The target is a bacterial PIN domain-containing protein. Its site centers on a helical stretch bearing both charged and nonpolar side chains, with an adjoining loop.

Target sequence: MAKHPGPVLVDTNVILESYRIGAWRALSGGYSVETVEDCVTETQTGFQRRRTEELIEAAALRTSLAAVHDVSDRERAEVLLRASGINLDIGEHSLWAHALIRTDGWVLCGPDKASLRFGVRSGFRDRLFALEQLLDAVGYRPKQPLKTAYTSKWLAKTLSELVISEGI

Starting 70-residue minibinder: SRARSRRMLRIARAMVEIVYEAIEDGEEPEKVKKIVRKAIRELEKLAKKAEGEAREEIEKLIEELRKLLQ

The predicted pose of the binder on its target:
Amino acid sequence: MAKHPGPVLVDTNVILESYRIGAWRALSGGYSVETVEDCVTETQTGFQRRRTEELIEAAALRTSLAAVHDVSDRERAEVLLRASGINLDIGEHSLWAHALIRTDGWVLCGPDKASLRFGVRSGFRDRLFALEQLLDAVGYRPKQPLKTAYTSKWLAKTLSELVISEGI
Amino acid sequence: SRARSRRMLRIARAMVEIVYEAIEDGEEPEKVKKIVRKAIRELEKLAKKAEGEAREEIEKLIEELRKLLQ
């Protein structure tokens, strides 16, 4: 399977899972990986999880990302109105607010069903990629299993269900 | 946090601006009411997450929007 040639937008969850399984270097080295400020901030919060060996150093994370974007409050408000009935957290709102203004070949990687539903509702089903898919394309073989929501099979099934439930 | 609540207030104010722009653009009354109802719902979610003065200000914005439905 050919590697995606364009930008890869990732949410907080993908960053955390990539660090957990030791894949971050393969992902960030294999693709132009971008995110938003709110997602970077979220990797640094979580009082119970801060004591894990999977803590992420913010400076190293920023250095490995191709870009970290900020978005305007107006752009966030626009997404909130489109997402009526979908509970997106602040990071997901910011990520989609950024994605919506792009005109390049971006794809978005994230396991959260609310975020995937927003993407399907907004006509971006074909831009939603699984972490497993991205890692396979660069030849990375994880030593630990990916959590279910990061697998290609789970994503394919979930997107099919969301297309039906959104009436598309 | 206090900074997070202040951001929620800024987003809430931006949402109210979107509502008034729809009115100024001459959108049909039923379409405007639909936008207002969506905005109220989203502002209520922000208010639940916000604290202190920011929460109080968001609640004032909700009341302002409710008057548009009367």

All structures and outcomes described here come from computation, and none reflects a measured affinity.

Initially, the binder's first helix lays Ile11, Ala14, Met15 and Ile18 along the target between Asp73 and Leu81, while Arg7, Arg10 and Glu21 form salt bridges with target Asp38, Asp73 and Arg74, respectively. Its second helix contributes Lys38 and Glu42. Each variant is built on and compared with the best design so far, the incumbent, and its replacements are kept only if it becomes the new incumbent.

Valine in place of Ile18 likely disfavors complex formation. Isoleucine lies against target Arg74, Ala77, Glu78 and Leu81, whereas valine reaches only Arg74 and Leu81. One carbon shorter, it probably underfills this patch.

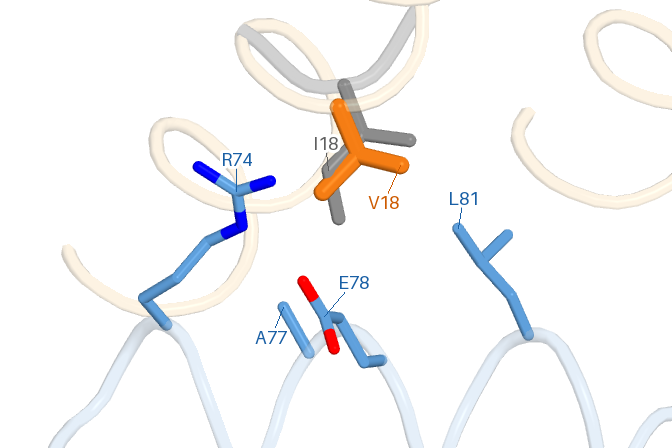
Valine in place of Ile18 beside target Arg74, Ala77, Glu78 and Leu81, with the old side chain gray, the new one orange and target residues blue. Dashes in these pictures mark polar contacts in a single prediction; the text counts only contacts that most of the models share.

With valine in place of Lys49, predicted affinity is about the same as the incumbent's. This second-helix lysine only grazes target Leu88 and valine makes no lasting contact, so little seems to be at stake. Lys49 stays.

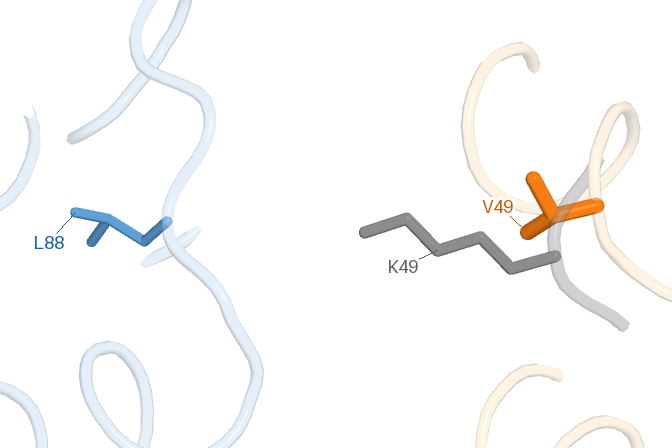
Valine in place of Lys49 near target Leu88.

Isoleucine in place of Ala14, with aspartate in place of Glu21, makes for a worse predicted binder. Ile14 adds target Arg74 to alanine's contact with Asp73, and Asp21 keeps the salt bridge to Arg74. The contacts do not explain the decline, although crowding or the shorter acid's reach could contribute.

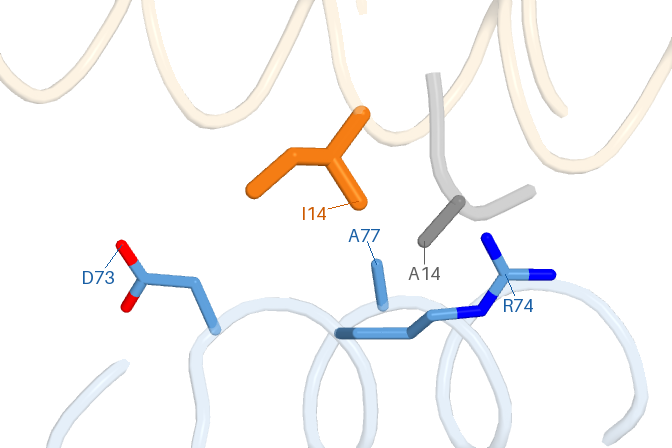
Isoleucine in place of Ala14 beside target Asp73, Arg74 and Ala77.

Tryptophan in place of Met15, with tyrosine in place of Glu42, likely disfavors complex formation strongly. Met15 normally covers target Ala77, Leu80 and Leu81, and Glu42 also meets Leu80, but the variant cannot be placed reliably. Two rigid rings may be too bulky around that leucine.

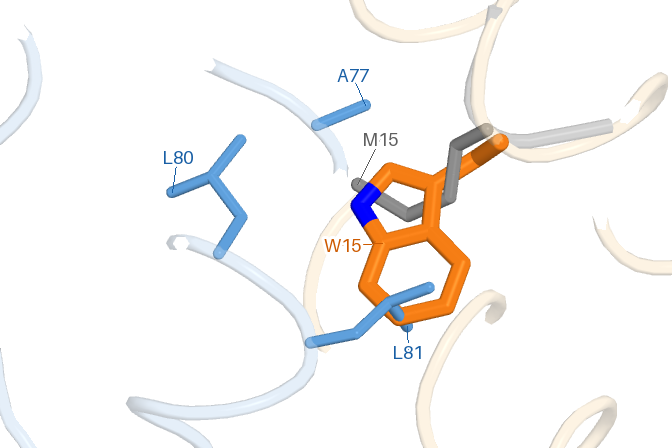
Tryptophan in place of Met15, superimposed on the incumbent's pose, with target Ala77, Leu80 and Leu81.

With arginine in place of Ile11 and phenylalanine in place of Glu21, predicted affinity is far lower. No dependable binding arrangement emerges. The pair puts a charge where isoleucine rested on target Asp73, Arg76 and Ala77, and removes the acid paired with target Arg74. Either change could be responsible.

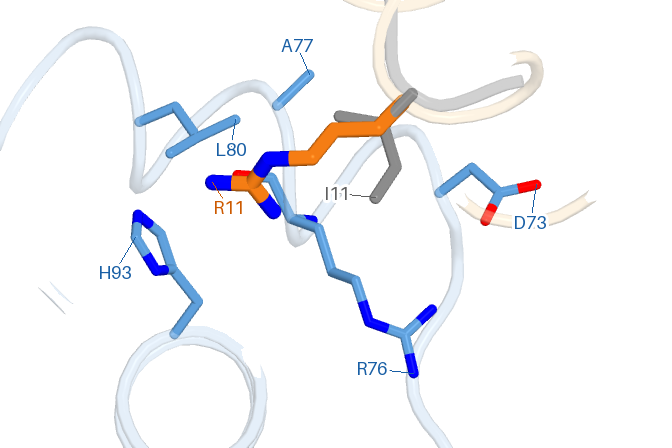
Arginine in place of Ile11, superimposed on the incumbent's pose, with target Asp73, Arg76, Ala77, Leu80 and His93.

Tyrosine in place of Met15, with glutamate in place of Lys45, makes for a far worse predicted binder. Its position on the target is uncertain. Lys45 only skims the target loop from Gly85 to Asn87, so suspicion falls on exchanging the flexible, well-packed methionine for a ring, although the charge reversal may also matter.

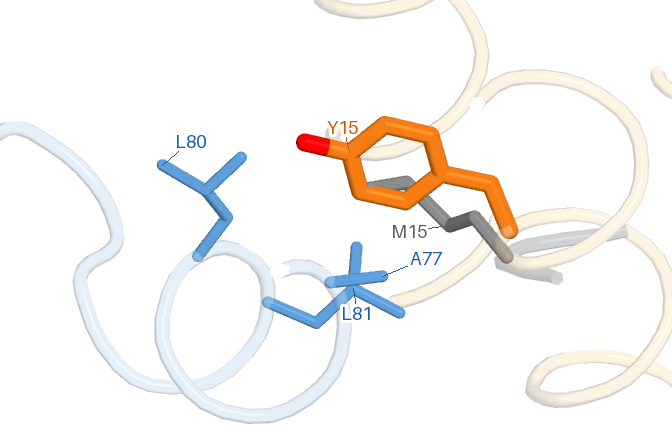
Tyrosine in place of Met15 beside target Ala77, Leu80 and Leu81.

Leucine in place of Ile35, with serine in place of Ala39, likely favors complex formation, and this variant becomes the incumbent. Leu35 reaches target Leu81 where isoleucine had no stable contact, while Ser39, like alanine, only brushes it. Binder Lys38 now lies against Leu81 and hydrogen-bonds to its backbone, and binder Leu46 meets target Leu80. The second helix apparently seats better.

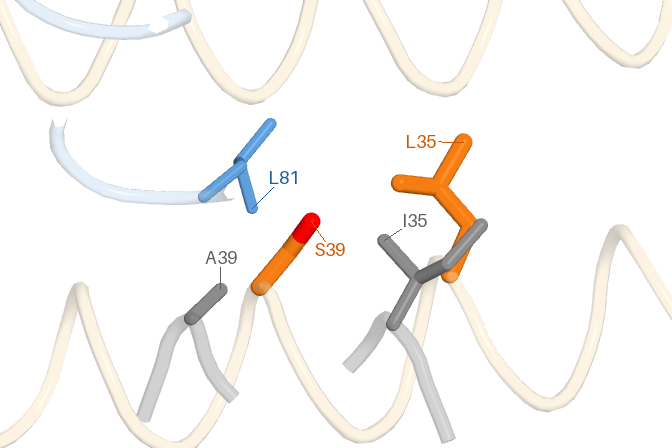
Leucine in place of Ile35 and serine in place of Ala39 near target Leu81.

With serine in place of Arg7 and glutamine in place of Ile18, predicted affinity is far lower. Ser7 forfeits the salt bridge to target Asp38 and contact with Ile90. Gln18 hydrogen-bonds to the backbone of target Arg74 but leaves Ala77, Glu78 and Leu81, and binder Leu35 also loses Leu81. A polar amide seems a poor substitute for nonpolar packing, though its effect is not isolated.

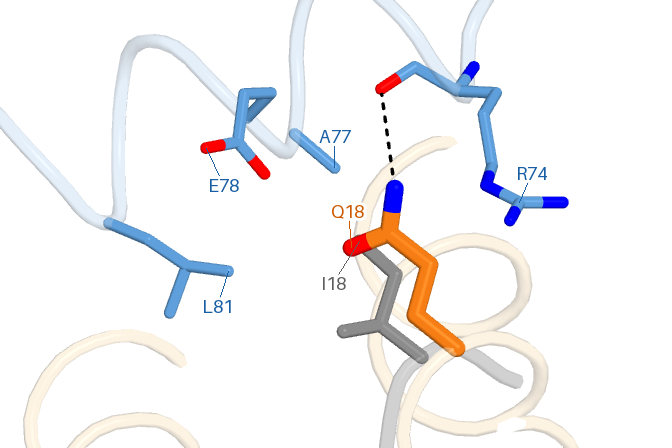
Glutamine in place of Ile18 beside target Arg74, Ala77, Glu78 and Leu81.

Alanine in place of Ser39, with lysine in place of Glu57, makes for a far worse predicted binder. Position 39 still grazes target Leu81, and position 57, in the third helix, has no steady partner before or after. Elsewhere, binder Arg10 and Ala14 lose packing against target Asp73, as does Leu46 against target Leu80, suggesting a shifted fit.

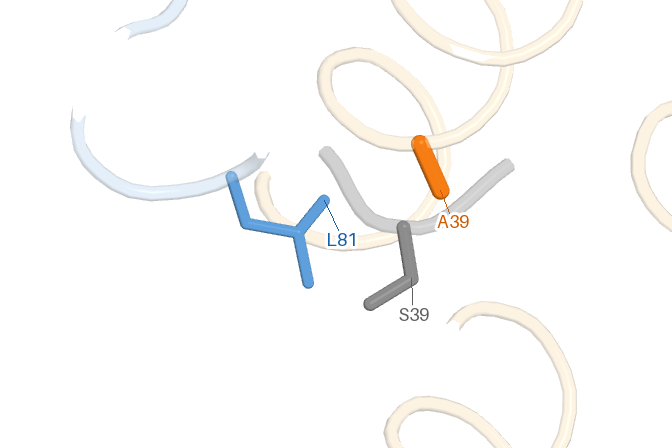
Alanine in place of Ser39 near target Leu81.

Glutamate in place of Arg6, with alanine in place of Ser39, likely disfavors complex formation. Neither residue at position 6 engages the target. Binder Arg41 gains a hydrogen bond to target Ser84, but Lys38 and Leu46 lose their hold on target Leu81 and Leu80, respectively. Both variants restoring alanine thus lose the Leu46 contact, hinting that serine helps position the second helix.

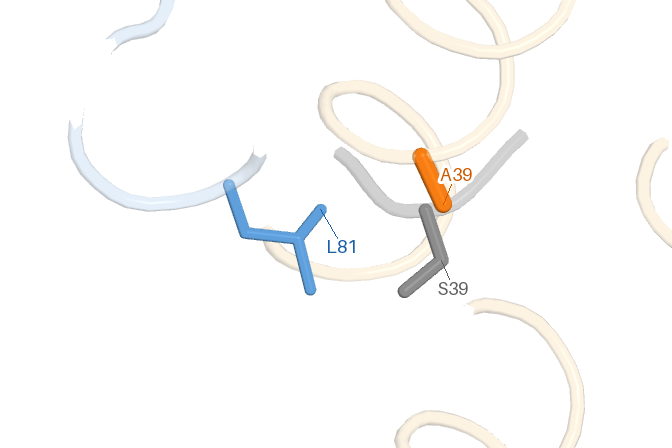
Alanine in place of Ser39, shown with target Leu81.

With glutamine in place of Arg7 and leucine in place of Met15, predicted affinity is about the same, and the incumbent stands. The salt bridge to target Asp38 disappears, and Leu15 keeps target Ala77 and Leu81 but not Leu80. Leucine's similar size and a new contact between binder Arg4 and target Ile90 may limit the cost.

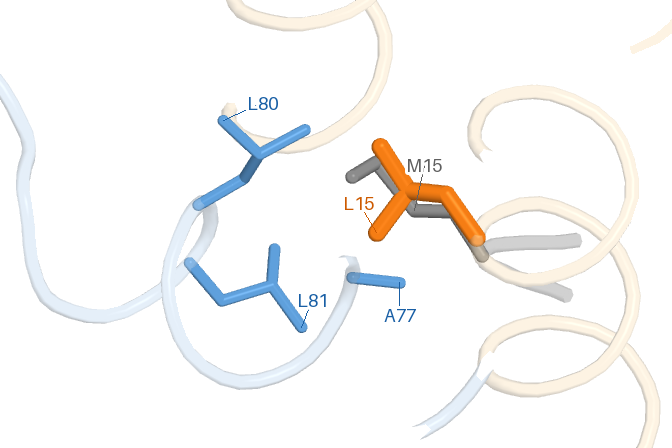
Leucine in place of Met15 beside target Ala77, Leu80 and Leu81.

Lysine in place of Ile11, with valine in place of Met15, makes for a worse predicted binder. Where isoleucine sat against target Arg76 and Ala77, lysine scarcely reaches Ala77, and Val15 retains only target Leu81. Binder Arg7 loses its salt bridge and Leu35 its packing. Both the added charge and the shortened side chain plausibly erode the nonpolar center.

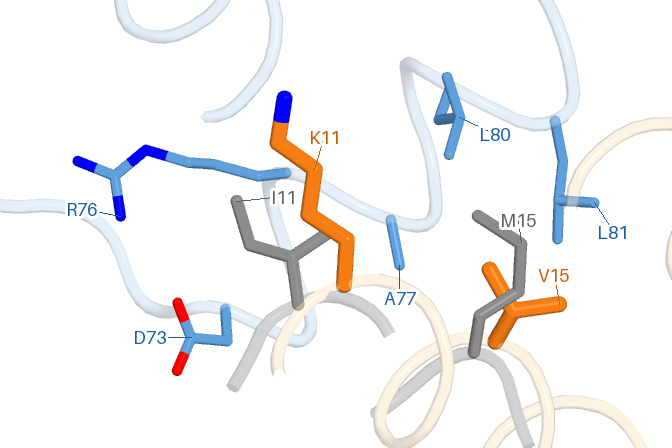
Lysine in place of Ile11 and valine in place of Met15, with target Asp73, Arg76, Ala77, Leu80 and Leu81.

Lysine in place of Glu57, alone, likely favors complex formation and gives a new incumbent. Lys57 makes no steady target contact, so the effect is presumably indirect. Binder Arg7 gains packing against target Arg76 and a hydrogen bond to Ser94, while binder Ala14 reaches target Arg74. The earlier Lys57 variant differs only in having Ala39, which ties its poor result to the loss of serine.

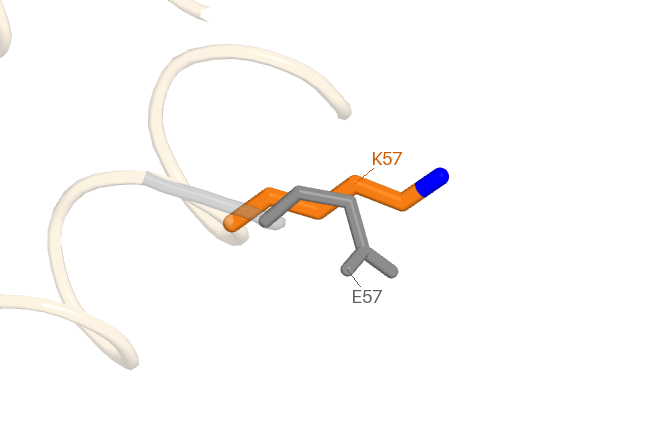
Lysine in place of Glu57, with no target residue near enough to show.

With phenylalanine in place of Ser39, predicted affinity is far lower. The ring does rest on target Leu81, but binder Met15 loses that residue, and Ala14 and Ile18 lose target Arg74 and Glu78, respectively. Bulk here seems to win one contact by displacing the first helix.

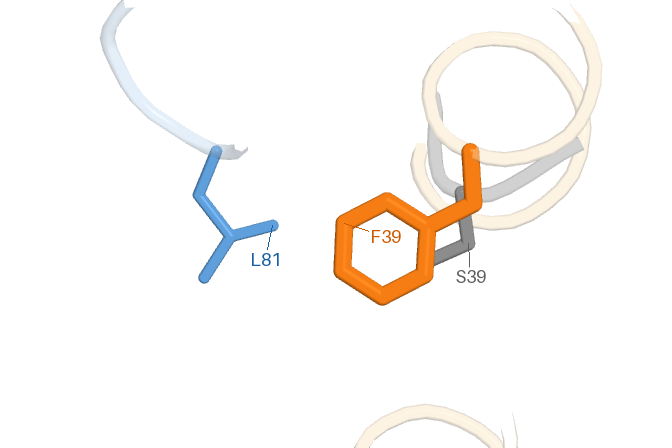
Phenylalanine in place of Ser39 beside target Leu81.

Valine in place of Ile11, with glutamine in place of Glu42, makes for a better predicted binder, which becomes the incumbent. Val11 keeps target Arg76 and Ala77 and adds Asp73. Gln42 stays against target Leu80 and hydrogen-bonds to its backbone, an amide being able to donate where a carboxylate cannot. Binder Lys45 gains a hydrogen bond to target Asn87, although those from binder Arg7 and Lys38 lapse. Neither replacement can be credited separately.

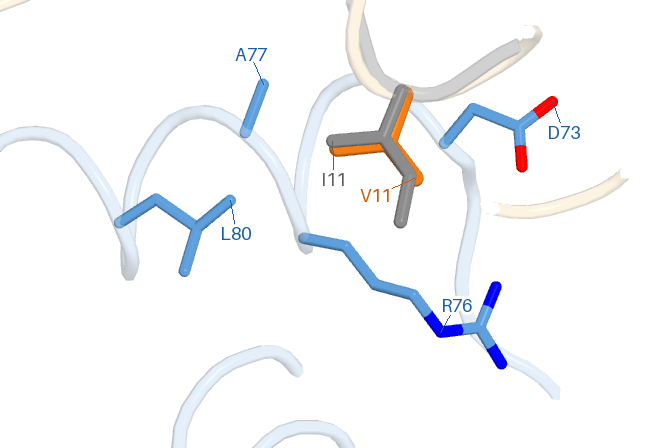
Valine in place of Ile11 beside target Asp73, Arg76, Ala77 and Leu80.

Tryptophan in place of Met15, with methionine in place of Gln42, likely disfavors complex formation strongly. No trustworthy placement results. Methionine cannot reproduce glutamine's hydrogen bond to target Leu80. Every variant with a ring at position 15 fares similarly, suggesting limited room, although each carries a second replacement.

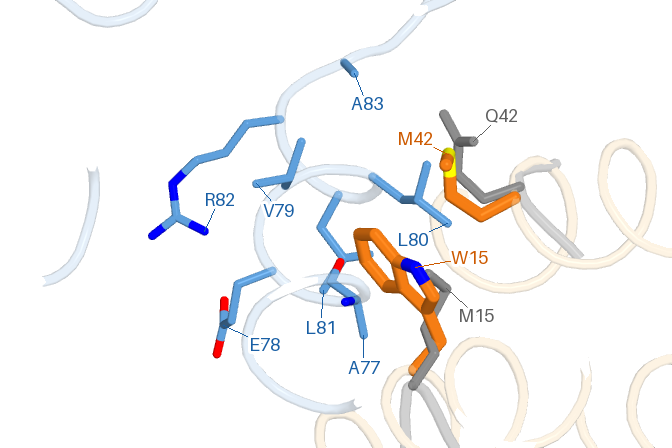
Tryptophan in place of Met15 and methionine in place of Gln42, superimposed on the incumbent's pose, with target Ala77 through Ala83.

The best design carries Val11, Leu35, Ser39, Gln42 and Lys57. It is predicted to be a far better binder than the start, with a confidently modelled interface.

Final sequence: SRARSRRMLRVARAMVEIVYEAIEDGEEPEKVKKLVRKSIRQLEKLAKKAEGEAREKIEKLIEELRKLLQ

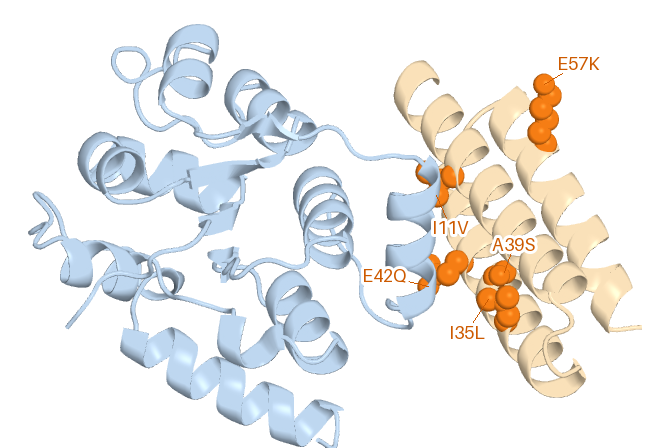
The final complex, with the target pale blue, the binder pale orange and side chains that differ from the start as orange spheres.

The predictions favor a nonpolar first-helix face along target Asp73 to Leu81: valine or isoleucine at binder position 11, alanine at 14, methionine or perhaps leucine at 15, and isoleucine at 18. Binder Arg10 and Glu21 flank it with salt bridges to target Asp73 and Arg74, while the Arg7 bridge appears replaceable in at least one context. On the second helix, they favor Leu35 and Leu46 against target Leu81 and Leu80, serine at 39, and hydrogen-bond donors at 42 and 45, with lysine at 57 away from the interface. They disfavor valine at 18 and alanine or phenylalanine at 39. On the evidence of paired replacements only, they also argue against aromatic rings at 15, positive charge at 11 and a polar side chain at 18.